Designing a minibinder against a tail fiber assembly protein

A tryptophan on a strand of the target, a tail fiber assembly protein, offered its broad ring to the third helix of a 63-residue minibinder. On one side of it, the binder's tail paired with a target strand; elsewhere, the binder's helices lay against a leucine-rich target helix. Nothing here was made or assayed: all structures and binding effects are predictions.

Target sequence: MVKYEKWVWTNGAALNEKQVVVNIDCGNVSWYDLMDELDKQPDRWVVCVAPEGYITWATSGPVSGVYAPSEGHTVIVTDDVPFQEGDVLRNFEWTGATFLRKEEPKPVVRTKEDIMADLLKLQEELKAM

Starting binder sequence: GPYDIEEYVKLFTGENAEEEANELALEAYKKGDMELFEFYFQIYNRILYLKFGIKPKKFILDV

Modelled complex:
Amino acid sequence: MVKYEKWVWTNGAALNEKQVVVNIDCGNVSWYDLMDELDKQPDRWVVCVAPEGYITWATSGPVSGVYAPSEGHTVIVTDDVPFQEGDVLRNFEWTGATFLRKEEPKPVVRTKEDIMADLLKLQEELKAM
Amino acid sequence: GPYDIEEYVKLFTGENAEEEANELALEAYKKGDMELFEFYFQIYNRILYLKFGIKPKKFILDV
């Protein structure tokens, strides 16, 4: 198991008046380099977790250009996870040392209407800022 | 709150889905809400991948 903790997003150099590169780093490790190296690795999971322990994304497949770790999150590279492709990630958590299945949760698969309500709330909060 | 990007990407449908996500990401960026910026920006890049097969070598914000 390899952990890359406390990712940082910074404003990169402006490429021109209309475009800015987003830099994403963990210490001296660039996400852009790491994601390409992870694509070369077989038989592994790449999992991103928040400091609170919730999983934001997980994949056993390609990473480059598809996923990125959020500010302050941790990327975990491992071959041993308690979930499979297609599992509902909300049923699992990261303890700081291992992945656990949450105890007998009610079905965590939310309806389209529930997810839409969350998205609209986030947009309203953004506009109110 | 916990975000499974896959759940939210499905709600960005239509011909302008990527433009809509990018506009929300840019608004969050300008307002300094980095959590929402990262959320909408990841949705934007996921839509680019799903619709067009684009896998950028670097993430670029169109301001």
């Amino acid at each position: 198991m390899v952990k890359y903790e406390k990712w940082v997003w910074t404003n990169g150099a402006a490429l021109n008046e209309k475009q800015v590169v987003v830099n994403i780093d963990c210490g001296n490790v660039s996400w852009y380099d790491l994601m390409d190296e992870l694509d070369k690795q077989p038989d592994r999971w790449v999992v991103c977790v928040a400091p609170e322990g919730y999983i934001t994304w997980a994949t056993s497949g390609p990473v480059s250009g598809v996923y990125a770790p959020s500010e302050g999150h941790t990327v975990i590279v491992t071959d041993d996870v308690p979930f499979q492709e297609g599992d509902v990630l909300r049923n699992f958590e990261w303890t700081g040392a291992t992945f656990l299945r949450k105890e007998e949760p009610k079905p965590v698969v939310r309806t389209k209407e529930d997810i839409m309500a969350d998205l609209l709330k986030l947009q309203e909060e953004l506009k109110a800022m | 709150g916990p975000y499974d990007i896959e759940e939210y990407v499905k709600l960005f449908t239509g011909e302008n889905a990527e433009e809509e996500a990018n506009e929300l990401a840019l608004e969050a960026y300008k307002k300094g809400d980095m959590e929402l910026f990262e959320f909408y920006f990841q949705i934007y890049n996921r839509i680019l991948y799903l619709k067009f097969g684009i896998k950028p070598k670097k993430f670029i914000l169109d301001v």

Each candidate was built from, and compared with, the best design so far, called the template. Mutations always refer to the binder.

Candidate 1 combined p.Glu38Gln and p.Tyr49Phe. Glu38 had touched target Trp9, Ser70 and the like-charged Glu71, while Tyr49 had rested on target Val66. The modelled interface was about as good as before, and the template stayed. Gln38 shed the charge conflict and kept a hydrogen bond to the Glu71 backbone but left Ser70; Phe49 still met Val66. Any gains and losses apparently balanced.

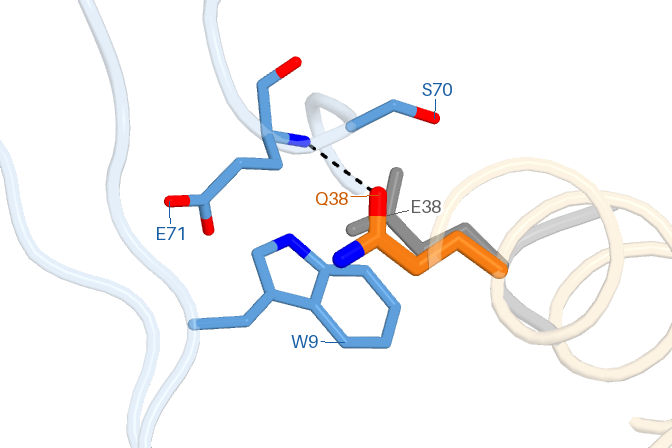
The site of p.Glu38Gln, with the old side chain in gray, the new in orange, and target Trp9, Ser70 and Glu71 in blue. Only one of the repeated predictions is pictured each time, with dashes for its possible hydrogen bonds; the discussion ignores those that don't recur across predictions.

Candidate 2 joined p.Glu38Gln to p.Leu11Val and p.Asp62Asn. Glu38 had sat beside target Glu71, Leu11 had touched target Lys112, Ile115, Met116 and Leu119, and Asp62 had hydrogen-bonded to target Gln19. This was a better predicted binder and became the template. Val11 let go of Leu119, both new amides kept their predecessors' hydrogen bonds, and binder Arg46 gained one to target Tyr67. Removing negative charge without losing those bonds may have helped, though no mutation was isolated.

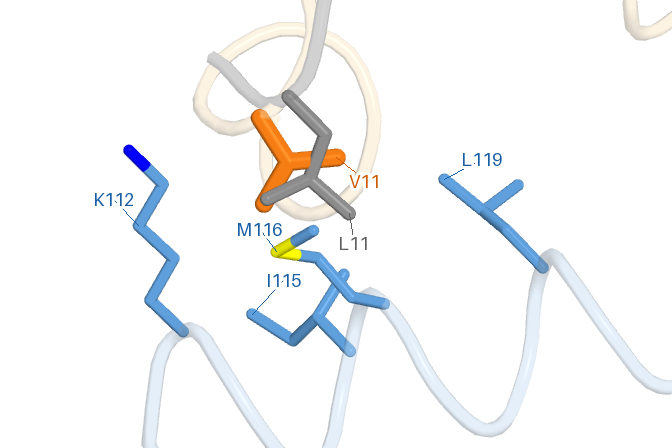
The site of p.Leu11Val, with target Lys112, Ile115, Met116 and Leu119.

Candidate 3 carried p.Phe37Ile and p.Ile60Val. Phe37, in the third helix, had lain against target Trp9, and Ile60, in the tail strand, against target Leu15, Gln19 and Val21. The modelled interface deteriorated sharply, and neither mutation was kept. Ile37 found no lasting partner, Val60 fell short of Val21, and binder Phe41 lost target Val22. A branched side chain was plausibly a poor substitute for a ring against the tryptophan.

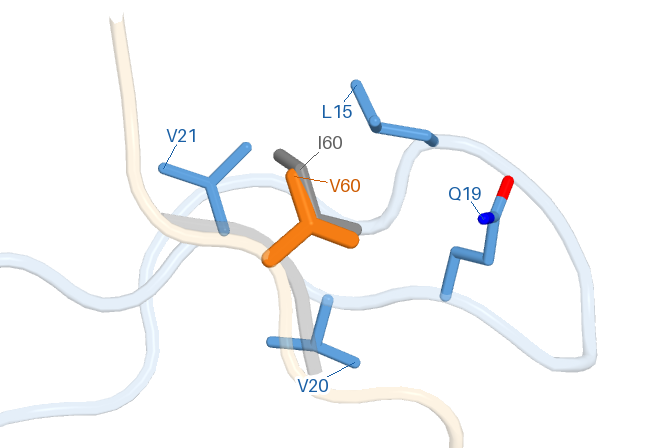
Target Leu15, Gln19, Val20 and Val21 around p.Ile60Val.

Candidate 4 introduced p.Phe39Ile, p.Lys55Tyr and p.Leu61Lys. Phe39 had touched target Leu119, Lys55 had touched target Val66, and Leu61 had paired its backbone with target Val20. Together the mutations were expected to hurt and were dropped. Lys61 added a hydrogen bond to target Asn11 and Tyr55 moved to target Gly65, but Ile39 only grazed target Leu122. Binder Tyr8 and Tyr29 also lost hydrogen bonds, so the losses may have outweighed the additions.

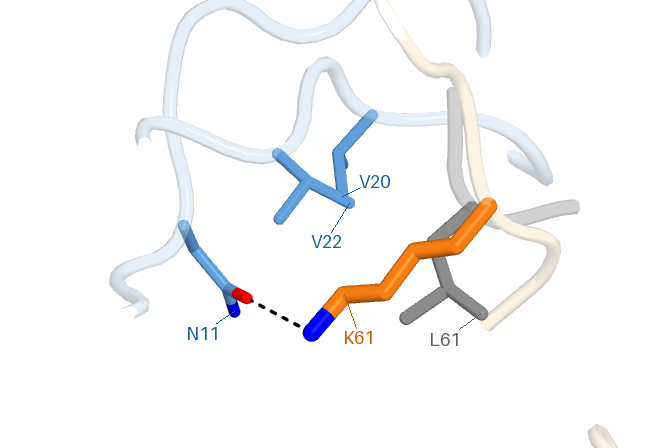
Target Asn11, Val20 and Val22 around p.Leu61Lys.

Candidate 5 paired p.Lys31Gln with p.Phe59Ala. Lys31 had hydrogen-bonded to the backbone of target Leu126 and Lys127, and the Phe59 ring had nestled among target Tyr32, Gly65 and Ala68. A poorer predicted binder resulted, leaving the template in place. Gln31 touched only target Met129. Ala59 kept its backbone bond to target Val22 but no longer reached Gly65 or Ala68, suggesting that a methyl group left too much space unfilled.

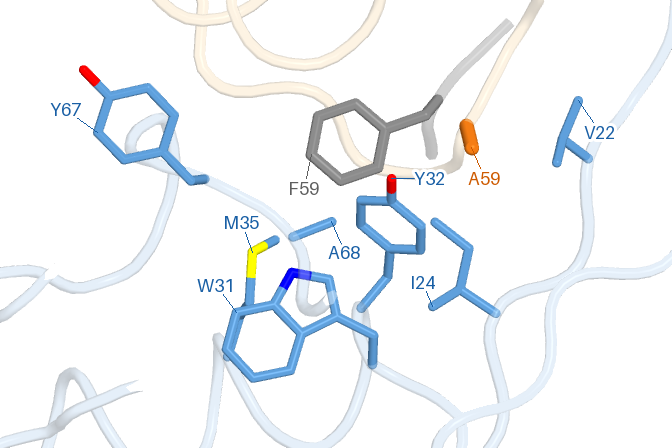
The site of p.Phe59Ala, with target residues including Val22, Tyr32 and Ala68.

Candidate 6 made p.Tyr8Leu and p.Asn62Phe. Tyr8 had spanned target Ile115, Asp118 and Leu119, hydrogen-bonding to the aspartate, while Asn62 had bonded to target Gln19. The modelled interface deteriorated, and the pair was discarded. Leu8 retained only Leu119, and Phe62 merely leaned on Gln19. Neither new side chain could form a hydrogen bond, which probably left these polar partners less well satisfied.

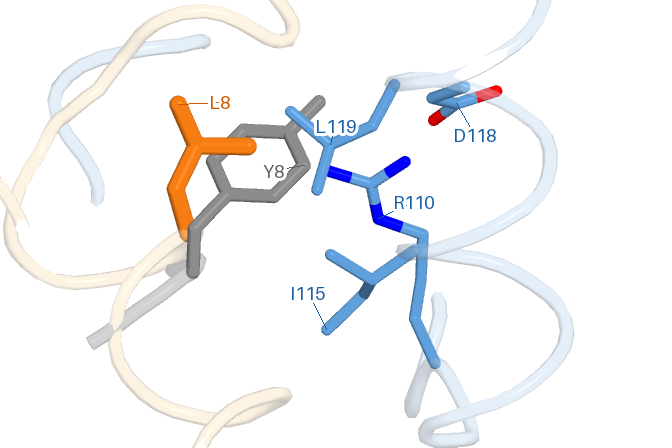
Target Arg110, Ile115, Asp118 and Leu119 around p.Tyr8Leu.

Candidate 7 brought p.Lys57Arg and p.Phe59Ser. Lys57 had only brushed target Tyr32 and Met35, whereas Phe59 had filled the space by Tyr32, Gly65 and Ala68. The combination was expected to hurt and was not retained. Arg57 formed a salt bridge with target Asp36, but Ser59 held nothing beyond its backbone bond to target Val22. As with alanine, removing the ring seemed costly, and a new charge pair did not make up for it.

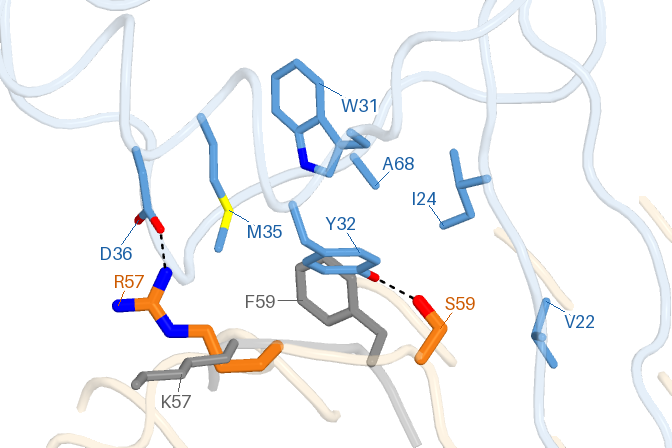
The sites of p.Phe59Ser and p.Lys57Arg, with target residues including Val22, Tyr32, Asp36 and Ala68.

Candidate 8 altered the loop before the tail strand with p.Pro56Gln and p.Lys58Leu. Pro56 had rested on target Gly65, and Lys58 along target Val21 and Tyr32. It was a far poorer predicted binder and was set aside. Gln56 scarcely met the target, Leu58 kept only Tyr32, and neighboring binder residues lost contacts too. Proline restricts backbone motion, so its removal may have loosened the loop.

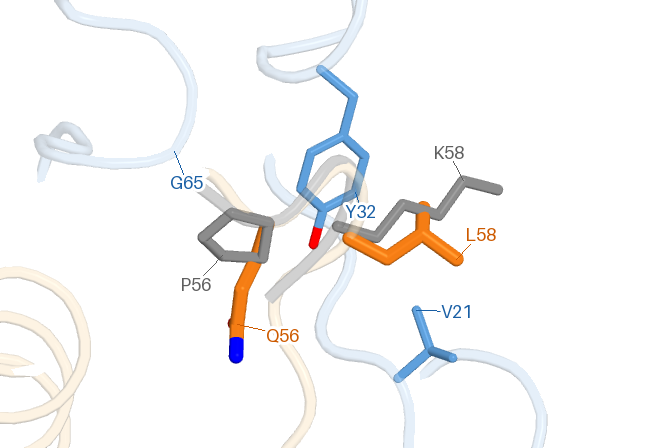
Target Val21, Tyr32 and Gly65 around p.Lys58Leu and p.Pro56Gln.

Candidate 9 contained p.Lys58Pro and p.Ile60Ser. Both old residues had touched target Val21, with Lys58 also on Tyr32 and Ile60 on Leu15 and Gln19. The modelled interface deteriorated, so the template stood. Pro58 preserved the lysine's contacts, while Ser60 traded its packing for a hydrogen bond to Gln19. A small polar group likely suited this largely greasy patch badly, although an effect of the proline could not be excluded.

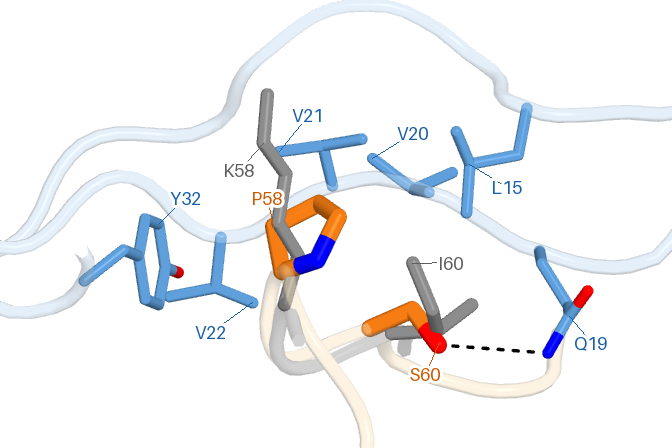
The sites of p.Ile60Ser and p.Lys58Pro, with target residues including Leu15, Gln19, Val21 and Tyr32.

Candidate 10 tried p.Pro2Ile and p.Thr13Tyr. Pro2 had lain on target Tyr54, and Thr13 had skimmed target Lys112. Predicted binding was essentially unchanged, and neither mutation was adopted. Ile2 made a backbone hydrogen bond to Tyr54, Tyr13 had no stable contact, and the binder's N-terminus swapped some partners for others. These positions appeared tolerant.

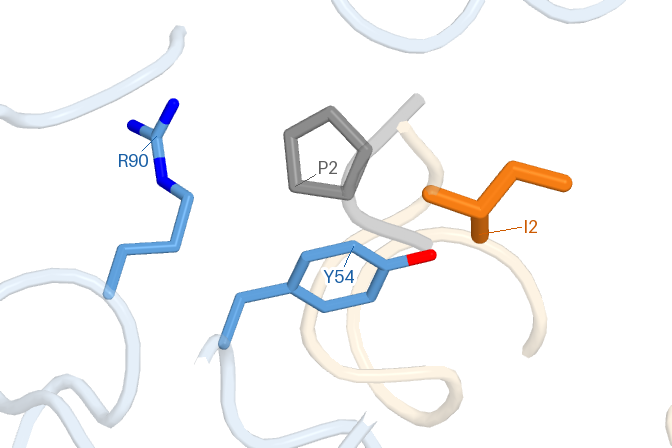
Target Tyr54 and Arg90 beside p.Pro2Ile.

Candidate 11 combined p.Tyr3Phe and p.Pro56Ser. Tyr3 had touched target Leu122, and Pro56 target Gly65. These mutations were expected to hurt and went no further. Phe3 still met Leu122, but Ser56 made only glancing contact, and binder Lys55 and Ile60 lost target Val66 and Val21, respectively. The same losses had accompanied glutamine at 56, again casting suspicion on the missing proline.

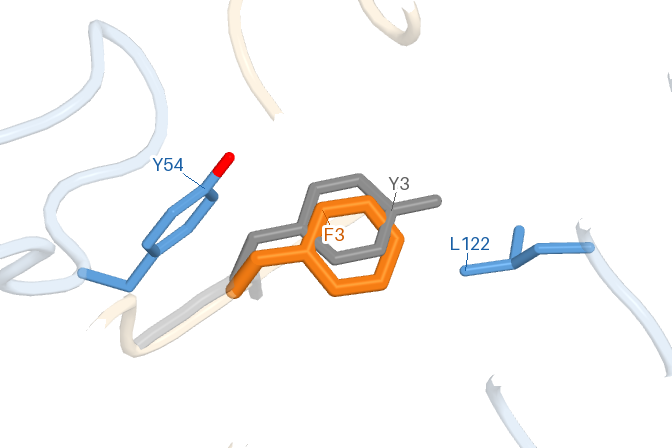
Target Tyr54 and Leu122 beside p.Tyr3Phe.

Candidate 12 carried p.Tyr29Phe, p.Tyr40Trp and p.Pro56Val. Tyr29 had hydrogen-bonded to target Asn11, Tyr40 had hovered at the target helix, and Pro56 had sat on target Gly65. The result was a poorer predicted binder, so the template remained. Trp40 settled against target Leu119 and Gln123, and Val56 kept Gly65, but Phe29 lacked the hydroxyl for Asn11. The lost bond or a more flexible loop could have been responsible.

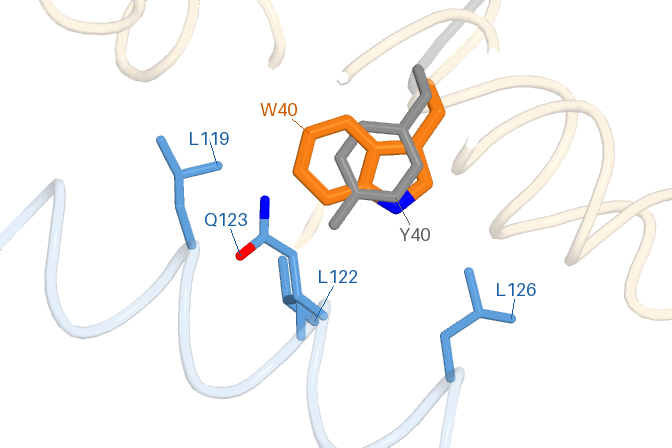
The site of p.Tyr40Trp, with target Leu119, Leu122, Gln123 and Leu126.

Candidate 13 revisited p.Ile60Val, now with p.Leu61Phe. Ile60 had covered target Leu15, Gln19 and Val21, and Leu61 had shared a backbone bond with target Val20. The modelled interface improved, and both mutations entered the template. Val60 gave up Val21 and Phe61 simply kept the backbone bond, so the contacts did not explain the gain. Both residues generally favor strands, which may have mattered. Valine's acceptance here also pointed to p.Phe37Ile as the likelier problem in candidate 3.

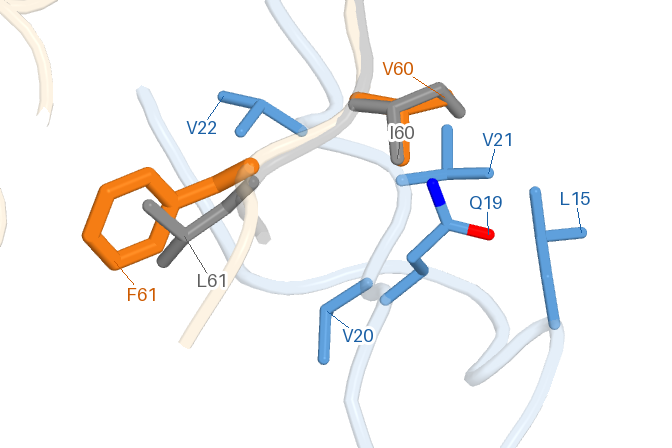
Target Leu15, Gln19, Val20, Val21 and Val22 around p.Ile60Val and p.Leu61Phe.

Candidate 14 introduced p.Lys31Met and p.Arg46Phe. Lys31 had touched target Leu126 and Met129 and bonded to the nearby backbone; Arg46 had lain on target Val66 and Tyr67, hydrogen-bonding to the latter. The pair was expected to help and was carried forward. Met31 kept Leu126 and Phe46 kept both partners, without the hydrogen bonds, while binder Glu6 reached Tyr67 and binder Tyr40 reached target Leu119. Uncharged side chains plausibly matched these hydrophobic surfaces better, though their separate shares were unknown.

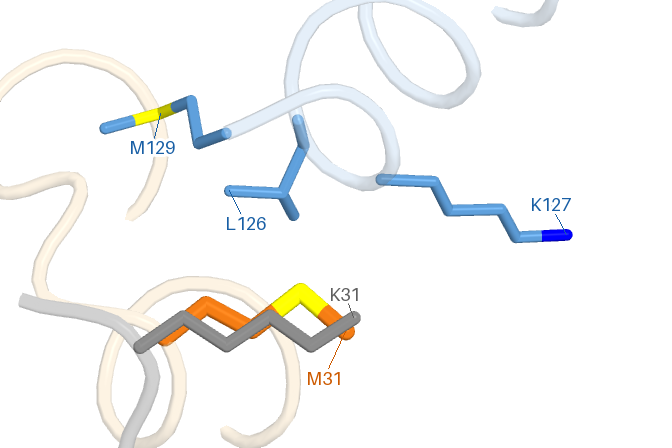
The site of p.Lys31Met, with target Leu126, Lys127 and Met129.

Candidate 15 made p.Asp4Trp, p.Tyr29Gln and p.Val60Leu. Asp4 had touched target Leu89, Tyr29 had bonded to target Asn11, and Val60 had met target Leu15 and Gln19. The modelled interface deteriorated, and the template was retained. Trp4 shifted to target Arg90, Leu60 exchanged Gln19 for Val21, and Gln29 lost its hold on the target. Binder Glu35 also came near the like-charged target Glu52. The Asn11 bond from position 29 had vanished in candidates 4 and 12 too, making its loss a plausible contributor.

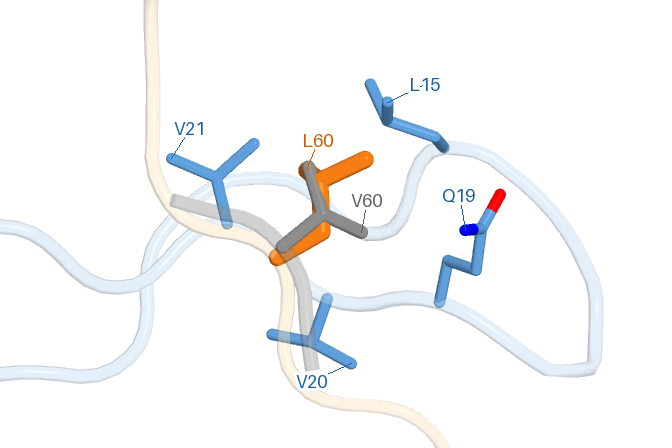
Target Leu15, Gln19, Val20 and Val21 around p.Val60Leu.

Candidate 16 paired p.Lys57Thr with p.Val63Asp. Lys57 had lightly touched target Tyr32 and Met35, while Val63 had both leaned on target Lys18 and bonded to its backbone. This was a poorer predicted binder and was not kept. Thr57 remained peripheral, and Asp63 preserved the backbone bond but lost the packing without forming a salt bridge. The lysine seemingly served as a nonpolar surface here.

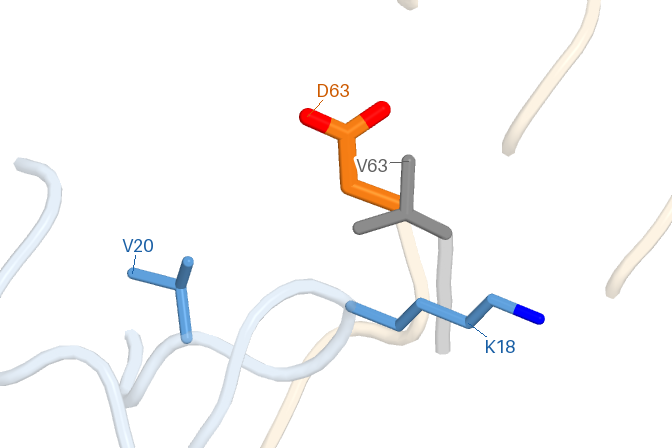
Target Lys18 and Val20 beside p.Val63Asp.

The best design overall was candidate 14, a far better predicted binder than the start, with a confidently modelled interface. It carried p.Leu11Val, p.Lys31Met, p.Glu38Gln, p.Arg46Phe, p.Ile60Val, p.Leu61Phe and p.Asp62Asn.

Final binder sequence: GPYDIEEYVKVFTGENAEEEANELALEAYKMGDMELFQFYFQIYNFILYLKFGIKPKKFVFNV

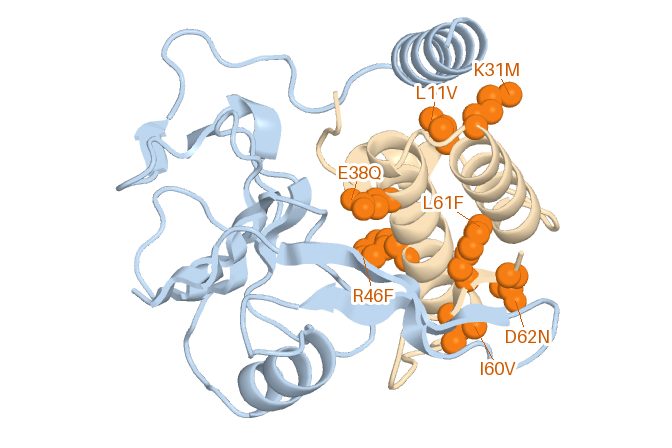
The whole final complex, with the target pale blue, the binder pale orange and side chains that differ from the start as orange spheres.

The predictions favored a binder whose tail paired its backbone with target Lys18, Val20 and Val22, using phenylalanine at 59 against target Tyr32 and Ala68, valine and phenylalanine at 60 and 61, a hydrogen-bonding amide at 62 and a nonpolar residue at 63. Around target Trp9, they favored an aromatic ring at binder position 37 and accepted neutral glutamine at 38. Along the target helix, they favored binder Tyr8 bonded to target Asp118, with hydrophobic residues at 11, 31 and 39; another, at 46, covered target Val66 and Tyr67.

Because mutations came in groups, these preferences remained inferences. The changes to avoid, by prediction, were shrinking the binder's rings at 8, 37, 39 or 59, replacing Pro56, breaking the bond from Tyr29 to target Asn11, and placing small polar residues at 60 or 63. A new hydrogen bond or salt bridge did not rescue candidates that gave up such packing.